Interviewer: The nanobody covers a patch formed by two helices and the neighbouring loops of an Lrp/AsnC family transcriptional regulator from the Terrabacteria group.

The target sequence is: MIQLDETDQAILLELQKDCRQTYADIAHKVGLSAATVHARVKNLERRSIIQGYSARVNAAALGLSTLAFIQVRLENNSNCMLVAPNFIQFPEVEECHSIAGDVDVMLKVRTPNPHALEMLLYRVKQVPGVVRTNTLVTLSTAFEHQPLEPTQNA

The starting nanobody is: EVQLLESGGGEVQPGGSLRLSCAASGFTISSYTMSWYRQAPGKQREWVSIITTGGRIGYAESVKGRFTISRDNAKNTLYLQMSSLRAEDTAVYYCARLNIETDDSGKITLSYYWGQGTLVTVKP

Folding the sequences together gives this model.
């Protein structure tokens, strides 16, 4: 069951903004006791609504200044369910999505520079079943990783 | 001889948990990409989870958040921790070693070495 009340929604918003807040900090902001926040968070973790905690890292600080999206068209066959094993081995690939439409897969990738992106594209094209690719290089990123606002039917 | 031997299957109630094990012999598990697949009666075998030599992990959407893949290199064993089990998880679960071959022209060929499977039954 994926029922979220207004209290859970408020807690999830605060955690998405800053997961290093204490339960007391969150409780103060949402008008609850720290014990209530603690219990709610543990429940959300057990239900896998909170799937984990991690740091966000500035990609440019790691020397990964090129962000691109690679659209991949695969051969028509029953093996499209094997796509994730083919792409997860590329460390440049941050996200891999199956999509509906004219292409089959969308890869979010980060590389140090356009030359490194070119080298990644060569390797992606060598993956069995890849027919063609289309690469969309970002020029700038206005925003990323904004908090997700729960809907009323979540 | 390369051998993959799954264990840990059985019957479980909905919402229950099981841990599957895959004991590997004849090769070092940390040197290969390893994965779990499953096959329900009358259906095609489907991918469940994967762990690469570098430790990157992927999950099929249907199991994300409920299943956890891991390995113990000292025991040369791959695991699948399953929780919040549902009737649709009923299947024979297979451990697989992924072999990646690159020929002289740069062409990649993928093949699999499969275990025998272990049955997981989630009662309706």
């Amino acid at each position: 069951m994926i029922q979220l009340d207004e209290t859970d929604q408020a807690i999830l918003l605060e955690l998405q903004k800053d997961c290093r807040q204490t339960y007391a900090d969150i409780a103060h902001k949402v008008g609850l006791s720290a014990a209530t926040v603690h219990a709610r968070v543990k429940n959300l973790e057990r239900r896998s609504i909170i799937q984990g905690y991690s740091a966000r890292v500035n990609a440019a600080a790691l020397g990964l200044s090129t962000l691109a999206f690679i659209q991949v068209r695969l051969e028509n066959n029953s093996n499209c369910m094997l796509v994730a094993p083919n792409f997860i081995q590329f460390p440049e690939v941050e996200e891999c999505h199956s999509i509906a439409g004219d292409v089959d897969v969308m890869l979010k990738v980060r590389t140090p520079n356009p030359h490194a992106l070119e080298m990644l594209l060569y390797r992606v094209k060598q993956v069995p079943g890849v027919v063609r690719t289309n690469t969309l290089v970002t020029l700038s990123t206005a925003f990323e990783h904004q908090p997700l606002e729960p809907t009323q039917n979540a | 001889e390369v051998q993959l031997l799954e264990s840990g299957g059985g019957e479980v109630q909905p919402g229950g948990s099981l841990r599957l094990s895959c004991a590997a012999s004849g090769f070092t598990i940390s040197s290969y990409t390893m994965s779990w697949y499953r096959q329900a009666p009358g259906k095609q075998r489907e991918w469940v989870s994967i762990i690469t030599t570098g430790g990157r992990i992927g999950y099929a959407e249907s199991v994300k958040g409920r299943f956890t893949i891991s390995r113990d290199n000292a025991k040369n064993t791959l695991y699948l921790q399953m929780s919040s089990l549902r009737a649709e998880d009923t299947a024979v679960y297979y451990c697989a070693r992924l072999n990646i071959e690159t020929d002289d022209s740069g062409k990649i060929t993928l093949s699999y070495y499969w275990g025998q499977g272990t049955l997981v039954t989630v009662k309706p």

What kind of evidence do we have?

Designer: Every structure and binding outcome here is predicted by computer, and none is measured.

Interviewer: The first candidate pairs R56Y in the binder's CDR2 loop with Y112W in CDR3. What happens?

Designer: The pair is predicted to weaken binding greatly. Binder R56 hydrogen-bonds to the backbone of target I88, F90 and V93 and rests against I88 and P91, while binder Y112 only grazes target L82. The candidate has no reliable placement. Tyrosine probably cannot reproduce arginine's bonds, though either mutation could be responsible.

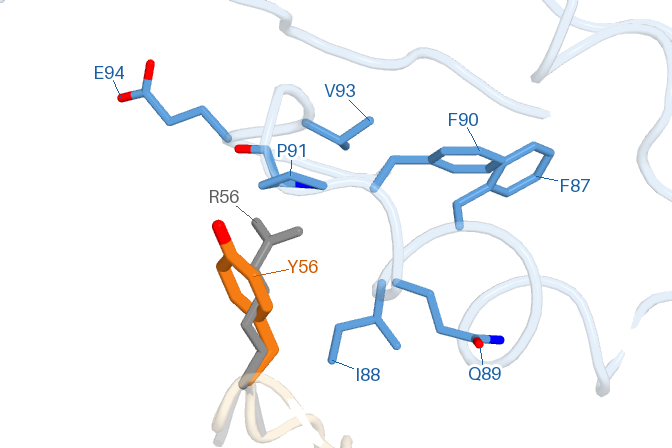
R56Y overlaid on the earlier pose near target I88, F90 and V93, with the old side chain gray, the new one orange and target residues blue. Each close-up shows one of several predicted models, with close polar atoms joined by dashes; a bond that most other predictions lack is treated as absent in the text.

Interviewer: What about S31K in CDR1 with I57T in CDR2?

Designer: The modelled interaction gets weaker, so the starting design remains the current lead. Binder S31 has no stable contact, and I57 just brushes target I88. With the new pose uncertain, these contacts explain little.

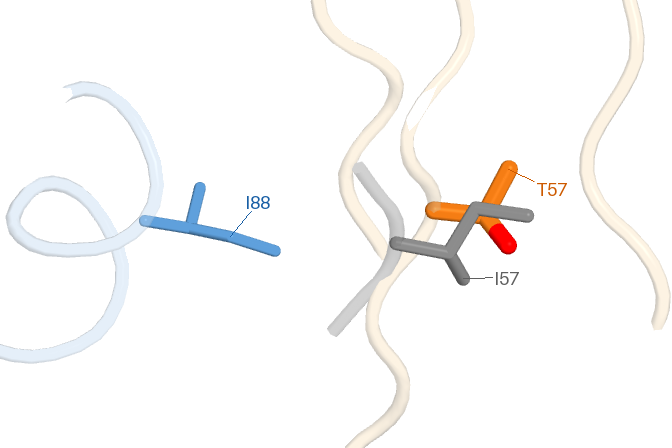
I57T beside target I88.

Interviewer: And E101I with L110I, both in CDR3?

Designer: Together they are predicted to strengthen binding, and both enter the current lead. Binder position 101 makes no lasting contact either way. I110 keeps leucine's contact with target P128 and adds N86, while binder T52 now meets target I88. Isoleucine's branching may fit better, but its effect is not isolated.

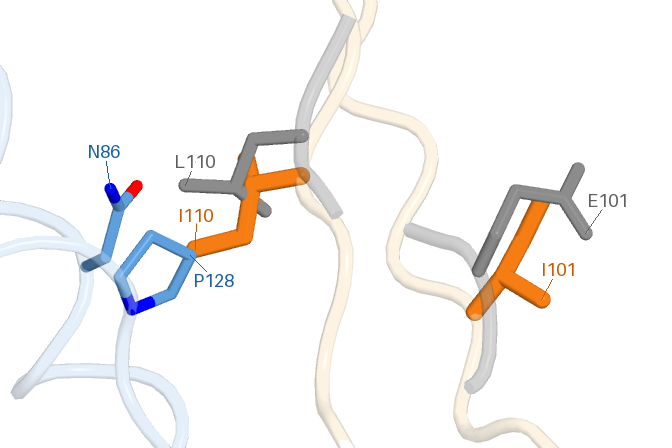
L110I and E101I, with target N86 and P128.

Interviewer: How does G58Y in CDR2 fare with I108H in CDR3?

Designer: The modelled interaction gets much weaker, with no dependable pose. Binder G58 lies at the edge of target I88, and binder I108 sits against target Q126 and P128. Tyrosine may crowd the first spot, or polar histidine may suit the second poorly.

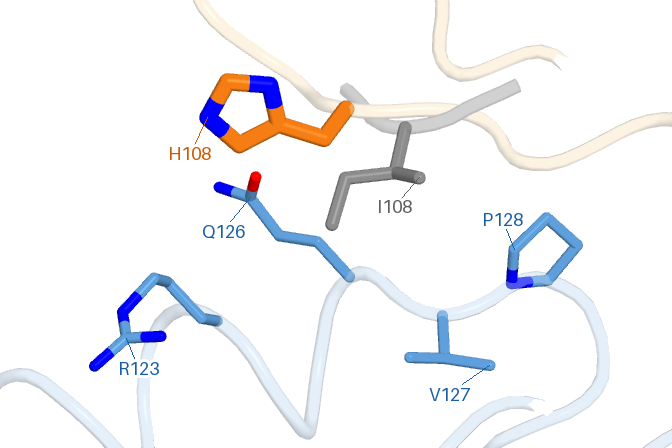
I108H near target Q126, V127 and P128.

Interviewer: Suppose G58Y comes with I110L instead?

Designer: That is also predicted to weaken binding sharply. Binder I110 lies against target N86 and P128 in the current lead, but this candidate cannot be placed reliably. Since the starting design accommodates leucine, suspicion falls on the bulky tyrosine beside target I88.

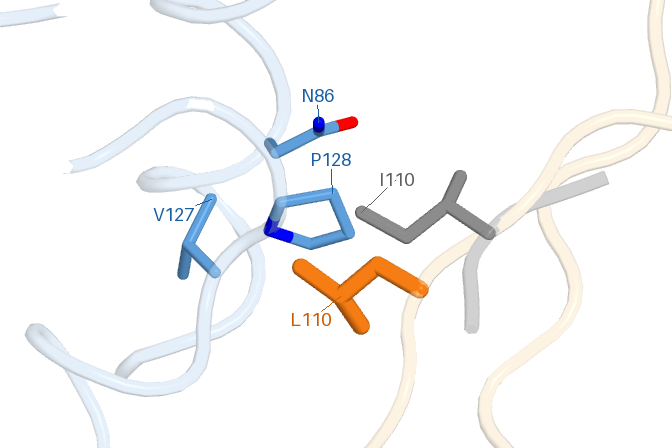
I110L near target N86, V127 and P128.

Interviewer: What do T33I in CDR1 and I101Y in CDR3 do?

Designer: Predicted binding is about unchanged, and neither is kept. Binder I33 still touches target Q89 but lacks threonine's hydrogen bond to it, and position 101 still has no steady partner. The current lead's hydrogen bond from binder Y112 to the backbone of target L82 also disappears, so these bonds seem dispensable.

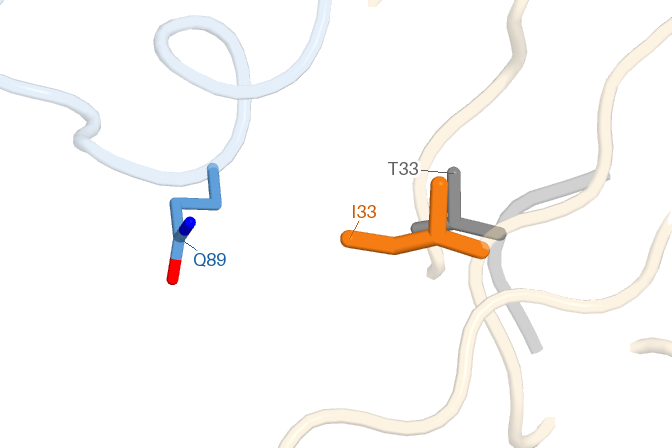
T33I beside target Q89.

Interviewer: What about R56I alone?

Designer: It is predicted to weaken binding greatly, leaving no trustworthy pose. Isoleucine's side chain cannot donate hydrogen bonds to the backbone of target I88, F90 and V93. This single mutation suggests that arginine's long reach and polar tip anchor the binder.

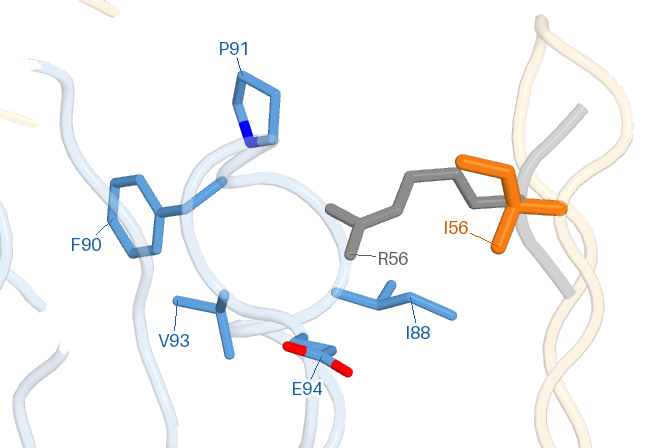
R56I near target I88, F90, P91 and V93.

Interviewer: And T33K with Y112F?

Designer: The modelled interaction becomes far weaker, and the placement is uncertain. Lysine replaces the small threonine bonded to target Q89, while phenylalanine lacks the hydroxyl that presumably bonds to target L82. Losing those bonds costs little in the earlier candidate, so lysine's length or charge may matter more.

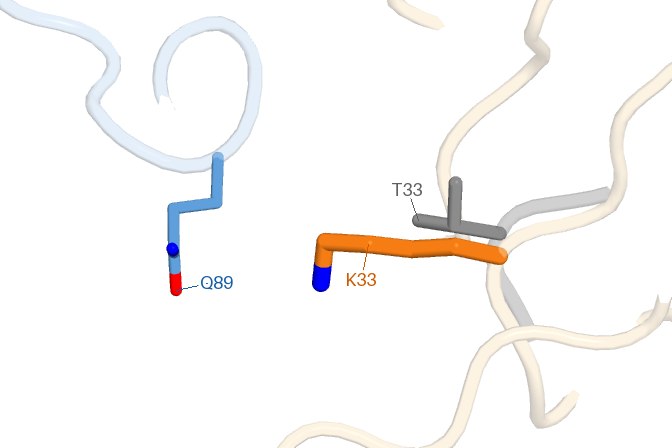
T33K beside target Q89.

Interviewer: How does Y112W do by itself?

Designer: Predicted binding weakens severely. Binder Y112 hydrogen-bonds to the backbone of target L82, whereas tryptophan yields no convincing pose. The larger ring probably fits badly against this helix.

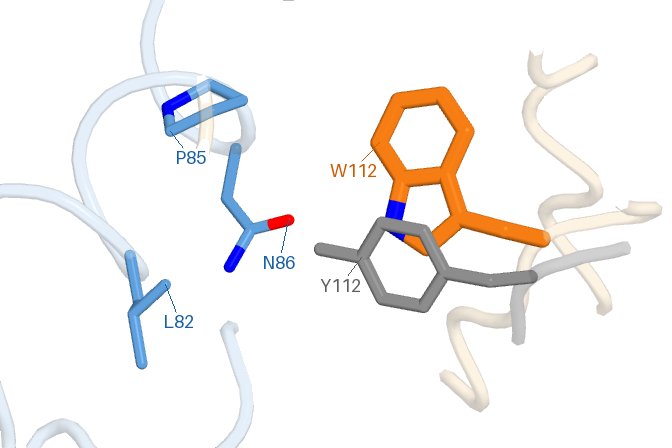
Y112W near target L82, P85 and N86.

Interviewer: What if T33I is paired with T53P in CDR2?

Designer: The modelled interaction gets stronger, making this the current lead. Binder I33 again rests on target Q89 without a hydrogen bond, and binder Y112 again loses its bond to target L82. Position 53 has no steady contact before or after. Proline may stiffen CDR2 helpfully, but the contacts do not explain the gain.

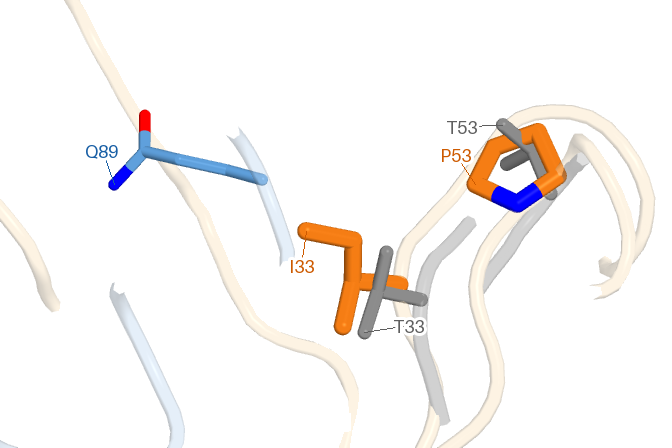
T33I and T53P, with target Q89.

Interviewer: What does N99D in CDR3 do?

Designer: It is predicted to weaken binding and is dropped. Neither residue holds a contact with the target, yet binder R56 loses its packing against target P91. The added negative charge may act indirectly, perhaps by shifting the loops.

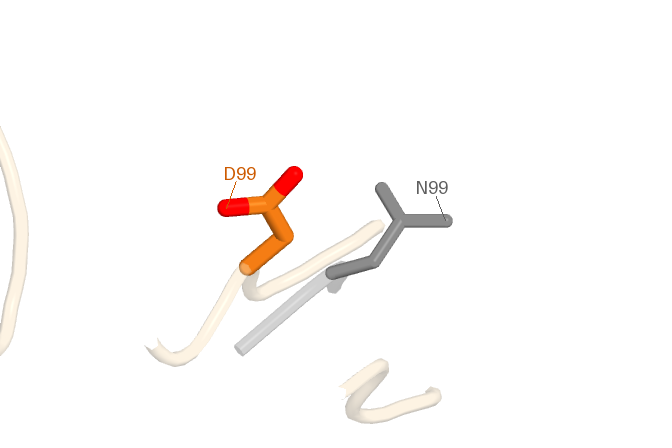
N99D, with no target residue close enough to be drawn.

Interviewer: How about S31K with Y112N?

Designer: The modelled interaction gets much weaker. Binder position 31 still has no steady partner, and the shorter asparagine gives up tyrosine's light touch on target L82 and N86. That small change hardly explains so large a loss.

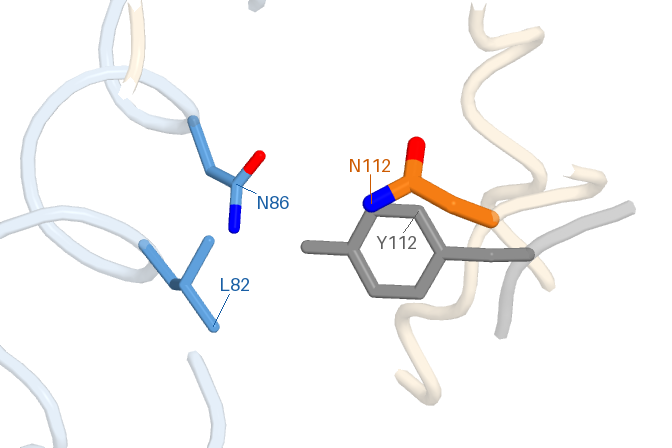
Y112N near target L82 and N86.

Interviewer: And S31K and Y112N together with L98K in CDR3?

Designer: This candidate is predicted to strengthen binding, and all three mutations join the current lead. Binder L98 only skims target N86, whereas K98 hydrogen-bonds to it. K31 and N112 make no stable contacts. Only L98K separates this from the previous candidate, so it earns the credit in this setting, probably by giving the target's polar asparagine a partner.

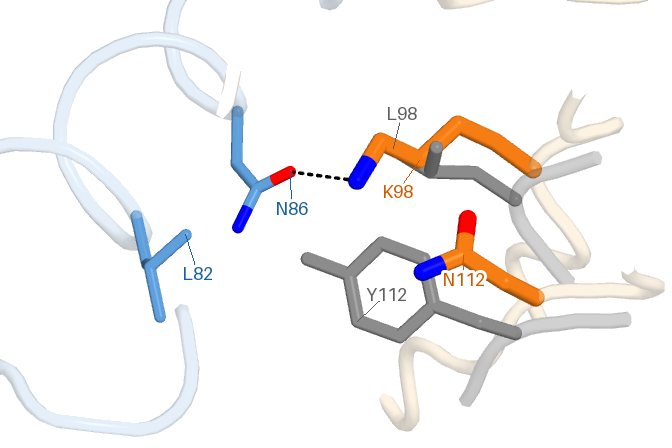
L98K and Y112N near target L82 and N86.

Interviewer: What follows from I50Y in CDR2 with I110T?

Designer: Binding is predicted to weaken greatly, and no clear pose emerges. Binder I50 nestles against target P85 and I88, and binder I110 against target N86 and P128. Tyrosine may be too large for its spot, or threonine too small and polar.

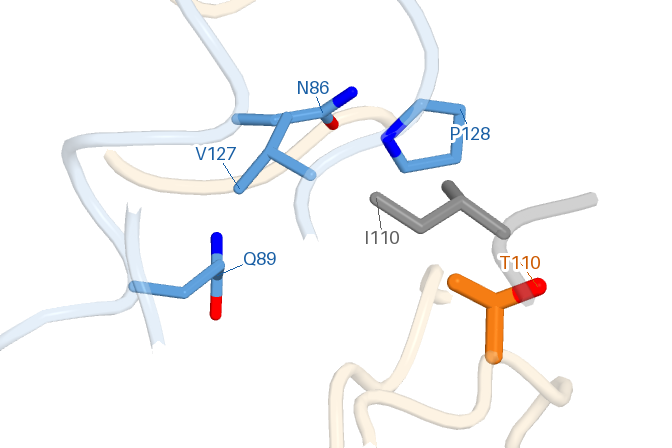
I110T near target N86, Q89 and P128.

Interviewer: What about K98R with S105G, both in CDR3?

Designer: The modelled interaction is far weaker. Binder R98 keeps the hydrogen bond to target N86, but the bond from binder S105's backbone to target Y122 is lost. Glycine may loosen the loop, or arginine's larger tip may fit less well.

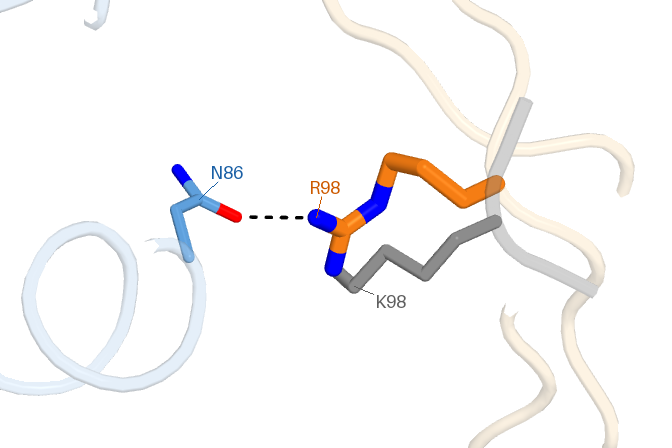
K98R beside target N86.

Interviewer: And I57T with I110Q?

Designer: These are predicted to weaken binding heavily, leaving the pose unresolved. Both replace isoleucine with a polar residue, one at the fringe of target I88 and the other against target N86 and P128. Lost hydrophobic packing is plausible, though the two effects cannot be separated.

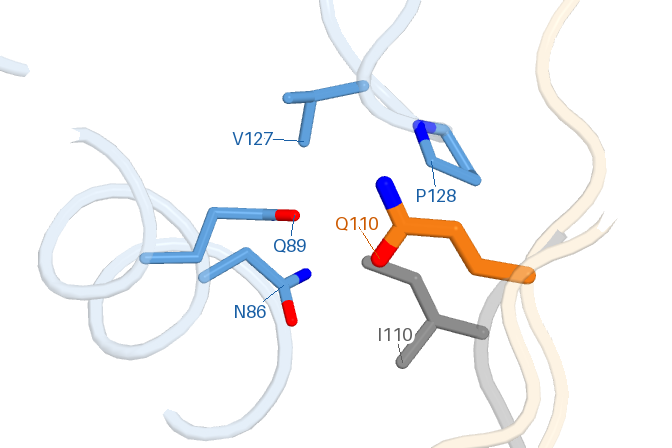
I110Q near target N86, Q89 and P128.

Interviewer: How does I29F in CDR1 fare?

Designer: It strengthens the modelled interaction and joins the current lead. Neither side chain steadily touches the target, so contacts offer no explanation. Phenylalanine might support CDR1 from within the nanobody.

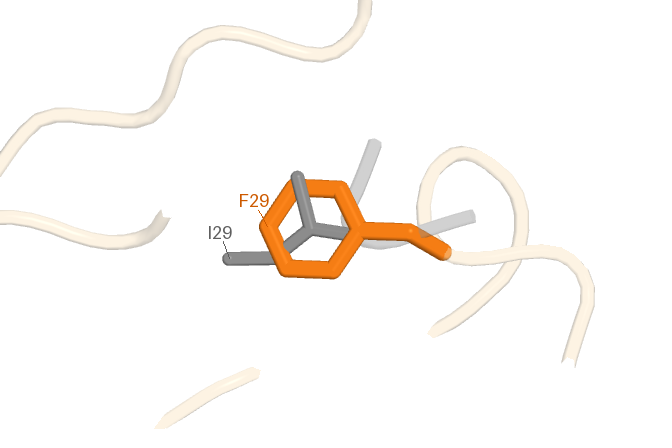
I29F, with no target residue near enough to be drawn.

Interviewer: What happens with R56V plus I100N and I108N in CDR3?

Designer: The combination is predicted to weaken binding greatly, with no credible placement. Valine cannot make arginine's bonds to the backbone of target I88, F90 and V93. The asparagines replace hydrophobic side chains, binder I100 on target Q89 and binder I108 on target F90, Q126 and P128. Any of these changes could contribute.

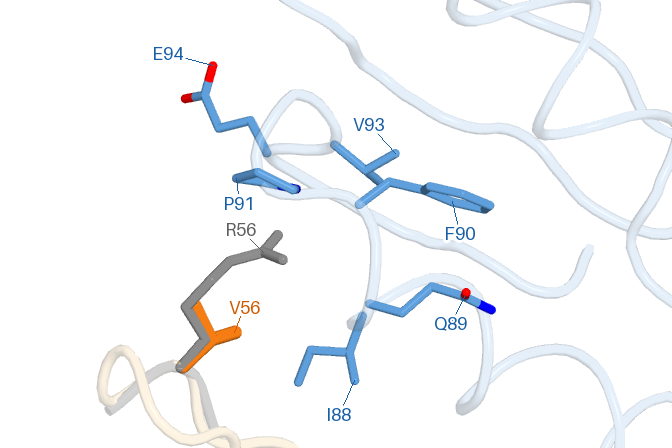
R56V overlaid on the earlier pose near target I88, F90, P91 and V93.

Interviewer: Which design is best overall?

Designer: The one carrying I29F, S31K, T33I, T53P, L98K, E101I, L110I and Y112N. It is predicted to bind far more strongly than the start, and its interface is modelled with confidence.

Its sequence is: EVQLLESGGGEVQPGGSLRLSCAASGFTFSKYIMSWYRQAPGKQREWVSIITPGGRIGYAESVKGRFTISRDNAKNTLYLQMSSLRAEDTAVYYCARKNIITDDSGKITISNYWGQGTLVTVKP

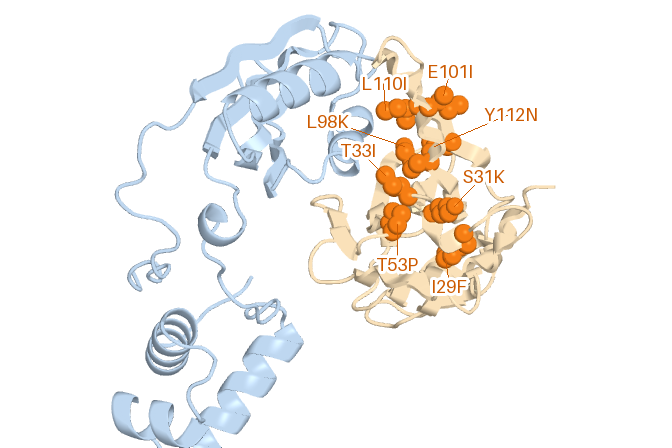
The whole final complex, with the target pale blue, the binder pale orange and side chains that differ from the start as orange spheres.

Interviewer: So what does this target want from a binder?

Designer: The predictions favor long hydrogen-bond donors at two binder positions: R56 for the backbone of target I88, F90 and V93, and K98 for target N86. Around them they favor mostly hydrophobic packing. Binder W47, I50 and T52 cover target P85 and I88, binder I33 and I100 meet target Q89, and binder I108 and I110 share target P128. The binder's backbone also bonds to target S48 through G65 and to target Y122 through S105. Away from the contacts, binder F29 is favored, as is P53 in combination with I33.

The predictions argue against replacing binder R56, putting tryptophan at 112 or introducing aspartate at 99. Less certainly, because those mutations come in combinations, they disfavor bulky rings at 50 and 58, lysine at 33, glycine at 105 and polar replacements for the interface isoleucines.